The target is a ribulose bisphosphate carboxylase small subunit domain-containing protein from Nostocales, possibly just one domain of it.

Target sequence: MLSQGYRIGLEHVDARRFRTGSWASCATVQTQDEKEAIAALSACLSEHNNEYVRLFGIDPSAERRVLETIIQRPES

Starting binder, a 125-residue nanobody: QVQLQESGGGTVQPGGSLKLSCSAAPEYSRIFRTVGWFRQAPGQEREFVAGIDLNDDTTYYADSVKGRFTISRDNAMNAVYLQMNSVKAEDTAVYYCAAESVLGLVRPGLKPDYWGQGTQVTVSS

Structure prediction before any mutation:
Amino acid sequence: MLSQGYRIGLEHVDARRFRTGSWASCATVQTQDEKEAIAALSACLSEHNNEYVRLFGIDPSAERRVLETIIQRPES
Amino acid sequence: QVQLQESGGGTVQPGGSLKLSCSAAPEYSRIFRTVGWFRQAPGQEREFVAGIDLNDDTTYYADSVKGRFTISRDNAMNAVYLQMNSVKAEDTAVYYCAAESVLGLVRPGLKPDYWGQGTQVTVSS
């Protein structure tokens, strides 16, 4: 089950819209390639450096999100 | 391309002090969640020494180094440090900086994803 090729999704949201759960997708997601994933992570985190950013896996067999976690929070 | 690089190793007398540094390449500094130090003496398995969670600065130490070693970070320099005090002969080892990226949160396995080349610390009288 683990390491079974989950695709990776990235989403961001500013502090105001965080309360309503209005997450938006970053420009590049849905890749398992480590180099591409690192590039997408770095770009998303840098472009949205004062926003919440969350990372999640997408189970290809069920097409659902798994292991979702917030990896960046805005500074206040 | 080198993602992590250690420096500061060398020879130190028992009871002395030494400070190790670990630098991250700029494109990796945003994606590391945890950074830590491991060490390996000849004929031994690599063992955990200390770690720091870069999100909240929570620190972790192996029992063998608690009270003697301190891990810290410098956000401006994208660096993590291991201050080694009251060193003992058994601290002699190659010290490796290691990091787990945020990708490890969605890929099972608690092992560090990235390793430095290692720096030698020798405690000798």

The site spanned a helical stretch of the target, from E34 to S46, and neighboring strands and loops. Numbering runs sequentially along each chain, not by an antibody scheme, and residues belong to the binder unless identified as the target's. All structures and outcomes here were computed, and none was tested experimentally. The starting sequence, which could not be placed reliably on the target, served as the first working design.

## Variant 1: L105I, P108K

Changing L105I and P108K in CDR3, the third binding loop, left the prediction about level. Neither reshaping a hydrophobic side chain nor adding a positive charge settled the binder's position, and the working design stood.

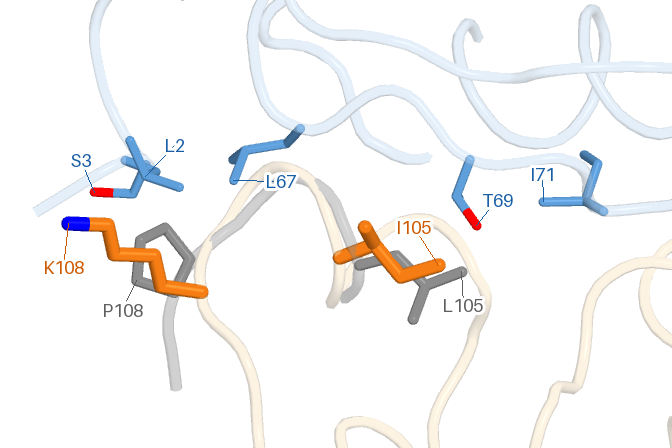
L105I and P108K near target L2, S3, L67, T69 and I71, with old side chains gray, new ones orange and target residues blue. Only one of the repeated predictions is pictured each time, with dashes for its possible hydrogen bonds; the text counts only contacts that most of the models share.

## Variant 2: R30I, V102E

With R30I in CDR1 and V102E in CDR3, the modelled interface deteriorated. One change removed a charge and the other introduced one, but without a dependable pose neither could be blamed. Both were dropped.

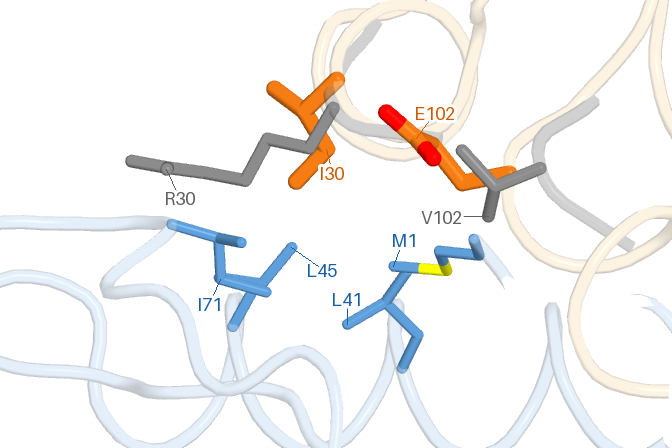
R30I and V102E near target M1, L41, L45 and I71, with the old binder laid onto the new pose.

## Variant 3: R107Y

R107Y in CDR3 made no appreciable difference to the prediction. An aromatic ring in place of a flexible, charged side chain was not enough to locate the binder, and the change was not kept.

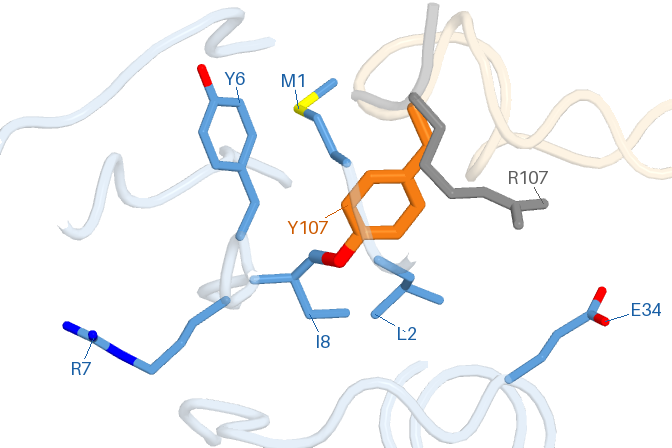
R107Y with target M1, L2, Y6, R7, I8 and E34.

## Variant 4: Y28W, I31Q

The CDR1 pair Y28W and I31Q came out behind in the prediction and was discarded. It enlarged a ring and made a hydrophobic position polar, but the pose remained too uncertain to show which mattered.

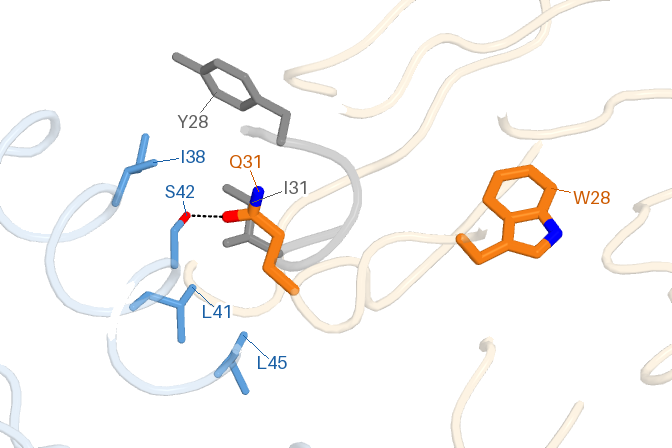
Y28W and I31Q beside target I38, L41, S42 and L45.

## Variant 5: Y28L, V102T, Y114N

Combining Y28L in CDR1 with V102T and Y114N in CDR3 made the modelled interface deteriorate. The binder lost aromatic rings and gained a hydroxyl at 102, with no trustworthy contacts to explain the result. None was retained.

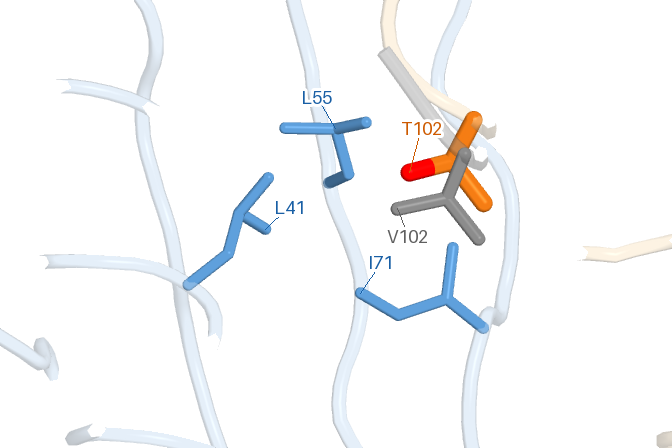
V102T near target L41, L55 and I71.

## Variant 6: Y28V, L103A

Y28V in CDR1 and L103A in CDR3 also put the binder behind in the prediction. Both reduced the nonpolar surface available for burial, a possible cause that the unresolved pose could not confirm. The starting sequence stayed.

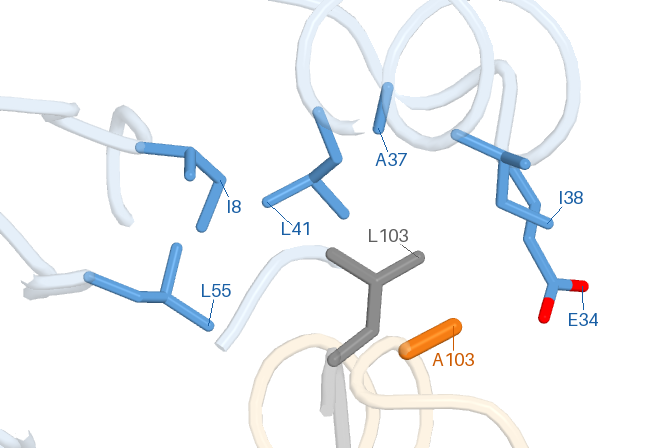
L103A among target I8, E34, A37, I38, L41 and L55.

## Variant 7: V106M

After V106M in CDR3, the prediction was essentially unchanged. Methionine offered a longer, more flexible hydrophobic side chain, yet the binder still found no definite position, and valine remained.

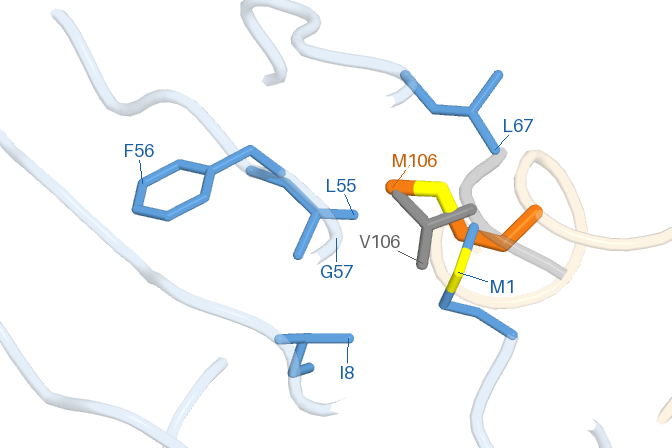
V106M with target M1, I8, L55, F56, G57 and L67.

## Variant 8: I31V, V106F

With I31V in CDR1 and V106F in CDR3, the modelled interface improved, giving a new working design. A credible pose appeared, in which V31 rested against target L41 on the helix and F106 lay across target I8, L55, F56, G57 and L67.

A broad nonpolar ring suits such a hydrophobic strand surface and may have anchored the loop. Because the changes arrived together, however, their contributions could not be separated.

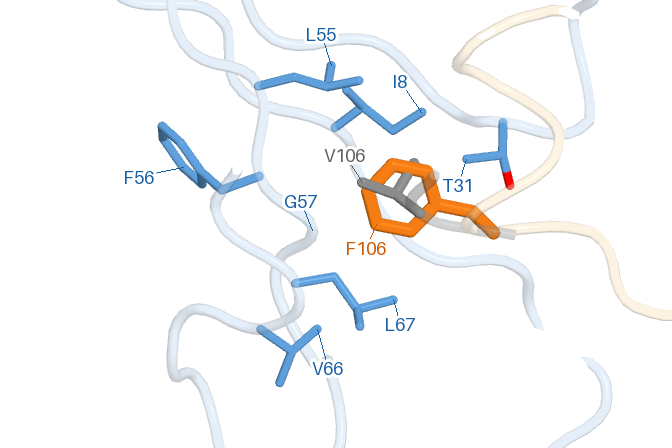
V106F against target I8, T31, L55, F56, G57, V66 and L67.

## Variant 9: V102L, F106I, R107Y

The CDR3 changes V102L, F106I and R107Y came out ahead in the prediction and were all carried forward. L102 retained valine's contacts with target L41 and I71 but not with target L55. I106 held target L55, F56 and G57, exchanging target I8 and L67 for target Y6.

R107 had formed a salt bridge with target E34. Tyrosine instead lay against target Y6 and T31, hydrogen bonding to the backbone of the former and also to the latter. V31 additionally reached target I38 and S42. Since R107Y alone had made no difference in variant 3, any benefit from it probably depended on the surrounding changes.

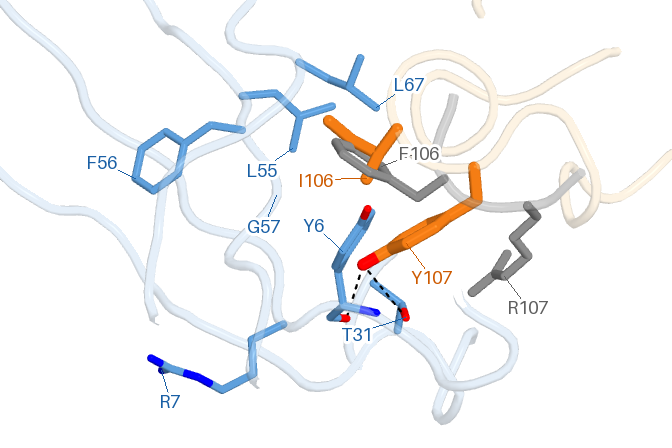
F106I and R107Y with target Y6, R7, T31, L55, F56, G57 and L67.

## Variant 10: E27S, R30W, Y107N

E27S and R30W in CDR1, together with Y107N in CDR3, caused the modelled interface to deteriorate sharply. Previously, E27 had grazed target I38 and S42, R30 had lain along target L45 and S46, and Y107 had supplied both packing and hydrogen bonds. Now the pose itself was uncertain. Asparagine can hydrogen bond but lacks tyrosine's reach and ring, which may account for part of the loss. The set was rejected.

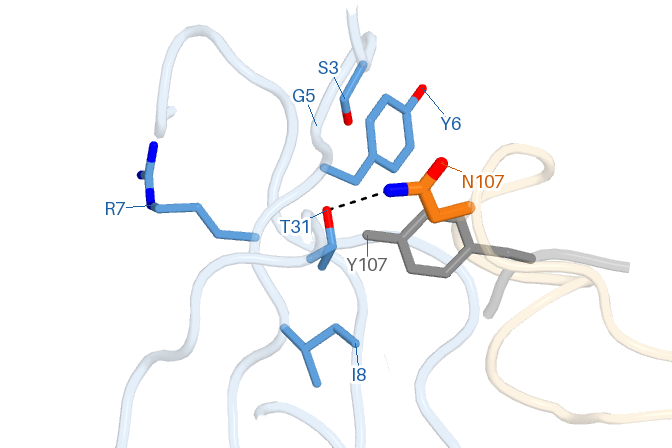
Y107N near target S3, G5, Y6, R7, I8 and T31.

## Variant 11: L102Y, I106V

The variant carrying L102Y and I106V fell behind in the prediction and was set aside. Y102 kept target I71 but touched target L55 instead of L41. The shorter V106 held target L55 and F56 while losing target Y6 and G57. Y107 also lost its hydrogen bond to the backbone of target Y6, suggesting that fit at one CDR3 position influenced others.

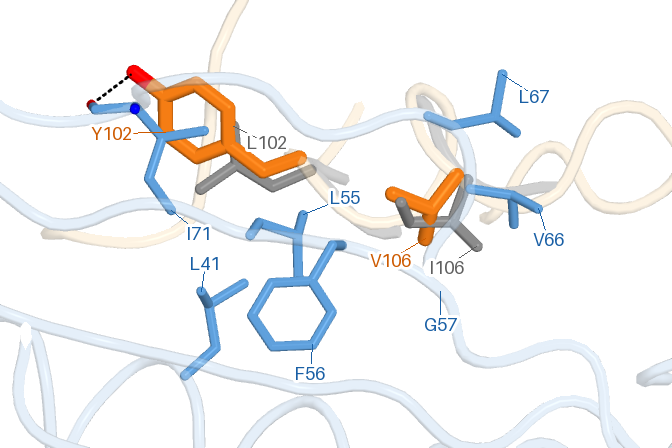
L102Y and I106V with target L41, L55, F56, G57, V66, L67 and I71.

## Variant 12: R30A, P108L, Y114G

R30A, P108L and Y114G left the binder far behind in the prediction, with no reliable pose. Alanine removed the long side chain that had met target L45 and S46, and glycine removed Y114's hydrogen bond to target E34. P108 had made no lasting contact, although proline's rigidity may have shaped CDR3. Any of these could have contributed, and none was kept.

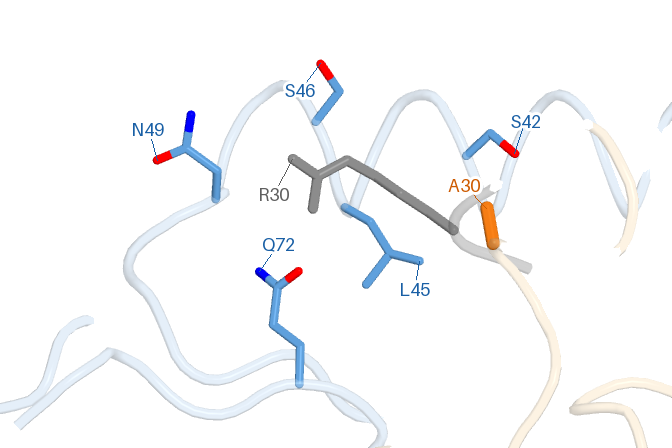
R30A near target S42, L45, S46, N49 and Q72.

## Variant 13: L102A, L105F

When L102A was paired with L105F, the modelled interface deteriorated and the binder's position became uncertain. L102 had bridged target L41 and I71, a gap alanine was probably too short to span. L105 had only brushed target L67, T69 and I71, and the larger ring evidently did not compensate. Both leucines stayed.

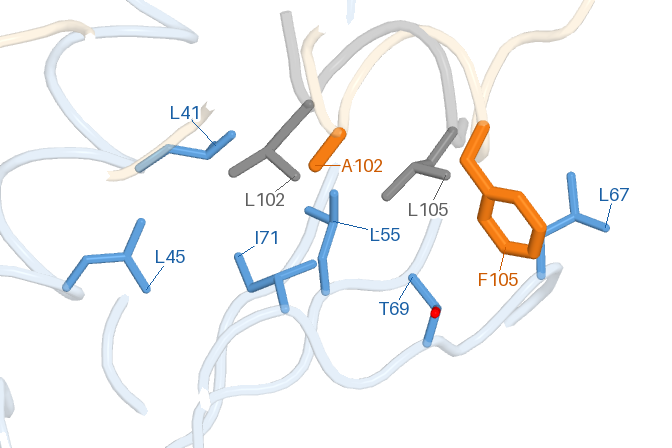
L102A and L105F near target L41, L45, L55, L67, T69 and I71.

## Variant 14: I106F, P108F

I106F with P108F came out behind in the prediction and was not adopted. F106 regained target I8 and L67 but gave up target Y6, while F108 merely skimmed target Q4. Y107 lost both its packing against target Y6 and the backbone hydrogen bond. Phenylalanine at 106 had been part of a gain in variant 8, so it may have fitted poorly beside Y107, or the loss of proline may have disturbed the loop.

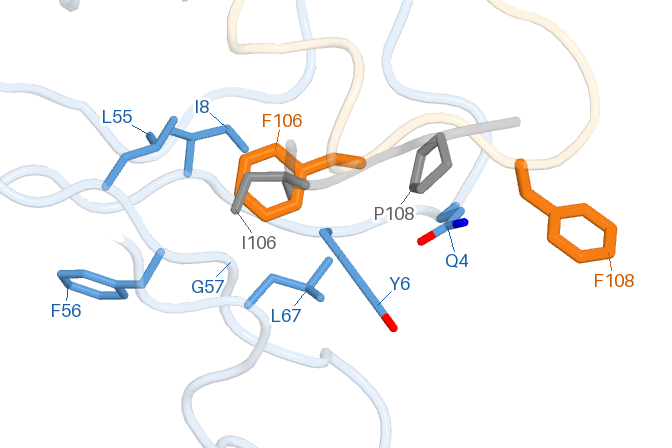
I106F and P108F with target Q4, Y6, I8, L55, F56, G57 and L67.

## Variant 15: N55L

The single change N55L in CDR2 improved the modelled interface and joined the working design. Asparagine had made no persistent contact, whereas leucine settled against target I71. Elsewhere, L105 gained packing against target T69, and Y107 against target I8. Here the gain belonged to one change, most plausibly because a nonpolar side chain covered the target's isoleucine and helped seat CDR3.

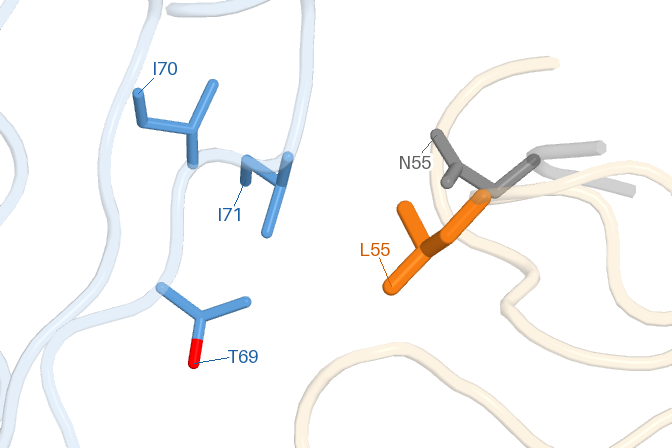
N55L beside target T69, I70 and I71.

## Variant 16: D57G, S101T, G104S

D57G in CDR2, with S101T and G104S in CDR3, moved the binder ahead in the prediction, and all were retained. Serine 101 had only glanced off target I38, but threonine, with its extra methyl group, made firm contact. Binder positions 57 and 104 had no stable contact before or after, so any contribution from them went unexplained.

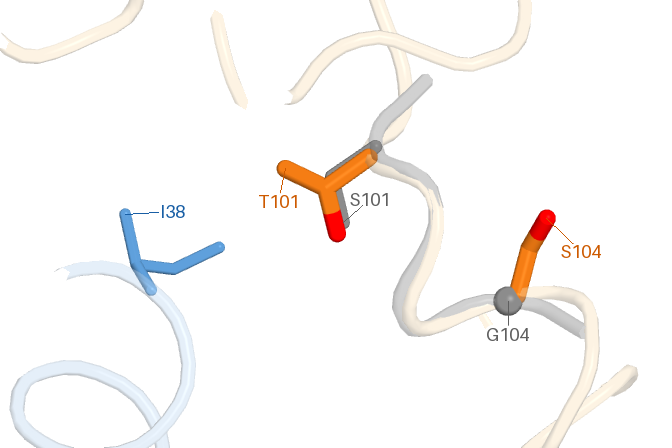
S101T and G104S, shown with target I38.

## Variant 17: Y28M, S29I, L102I

Y28M and S29I in CDR1, plus L102I in CDR3, brought a large deterioration in the modelled interface and were dropped. M28 met target I38 as tyrosine had, while I29 lost serine's faint touch on target S42. R30 gave up a hydrogen bond to target Q72 and gained packing against target S42 and S46.

I102 kept target I71 but lost target L41. Isoleucine branches closer to the backbone than leucine, which may have prevented it from reaching both.

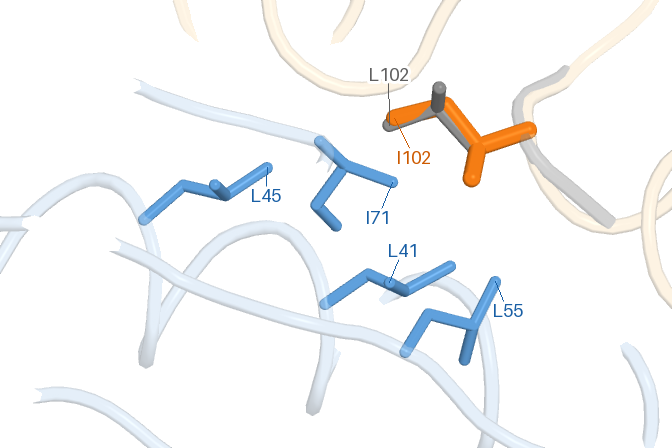
L102I with target L41, L45, L55 and I71.

## Variant 18: Y28M, S29A, T34V, P112F

With Y28M, S29A and T34V in CDR1 and P112F in CDR3, the binder came out ahead in the prediction and became the working design. M28 again contacted target I38, while A29, V34 and F112 made no sustained target contact. R30 again left target Q72 for target S42 and S46, this time also hydrogen bonding to target S42.

Y28M and the shift of R30 were shared with variant 17, so they alone were unlikely to explain that setback. L102I or S29I was the likelier cause, although the other changes here clouded the comparison.

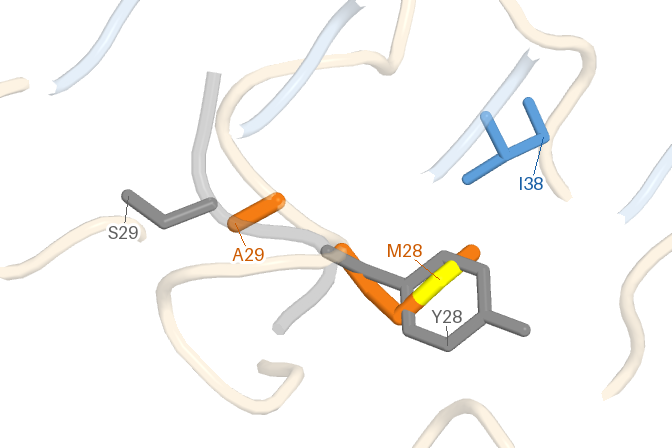
Y28M and S29A, shown with target I38.

## Variant 19: L102R, L105F, L110Q

The modelled interface deteriorated with the CDR3 changes L102R, L105F and L110Q, which were not kept. R102 still lay against target I71 and hydrogen bonded to its backbone, but lost target L41. F105 kept target T69 and traded target L55 for I71. Position 110 only grazed target E34 either way. The new hydrogen bond apparently did not repay the lost hydrophobic contacts.

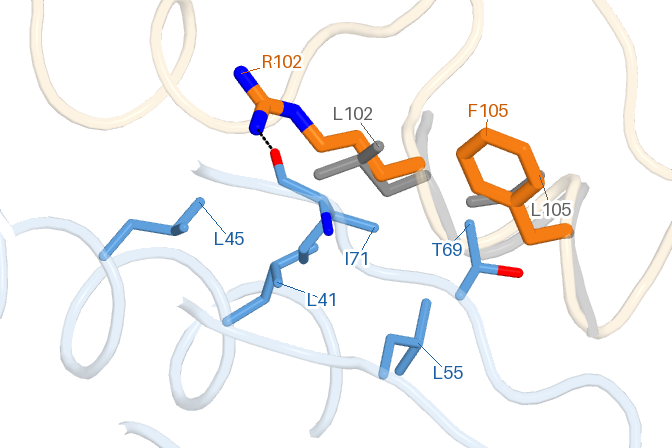
L102R and L105F with target L41, L45, L55, T69 and I71.

## What the target wants

Variant 18 was the best design overall, far ahead of the start in the prediction and with a confidently modelled interface.

Final sequence: QVQLQESGGGTVQPGGSLKLSCSAAPEMARVFRVVGWFRQAPGQEREFVAGIDLLDGTTYYADSVKGRFTISRDNAMNAVYLQMNSVKAEDTAVYYCAAETLLSLIYPGLKFDYWGQGTQVTVSS

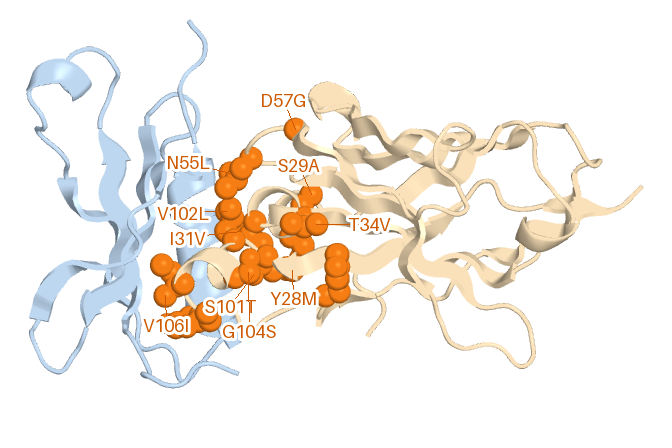
The final complex, with the target pale blue, the binder pale orange and side chains that differ from the start as orange spheres.

The predictions favor a largely hydrophobic CDR3 that joins the target's helix to its strands. T101 met target I38, L102 bridged target L41 and I71, and L103 covered target A37, I38 and L41. L105 contacted target L55 and T69, while I106 spread over target Y6, I8, L55, F56, G57 and L67. At 107, they favor a ring that can also hydrogen bond: tyrosine lay against target L2, Y6 and I8 and bonded to the backbone of target Y6.

Around this core, they favor leucine at binder position 55 to cover target I71, the clearest single gain, and nonpolar M28 and V31 against the target helix. The long, polar R30 suited target S42 and S46, and E27 added a backbone hydrogen bond with target S42. Binder D113 remained close to target E34, a potentially repulsive pairing that was never tested.

The predictions argue against replacing R30, shrinking L103 or I106, putting phenylalanine at 105, or exchanging L102 for a smaller, charged, aromatic or differently branched residue. These cautions come from combined changes, so they are provisional. At 102 especially, the models favor a side chain shaped to reach both target L41 and I71.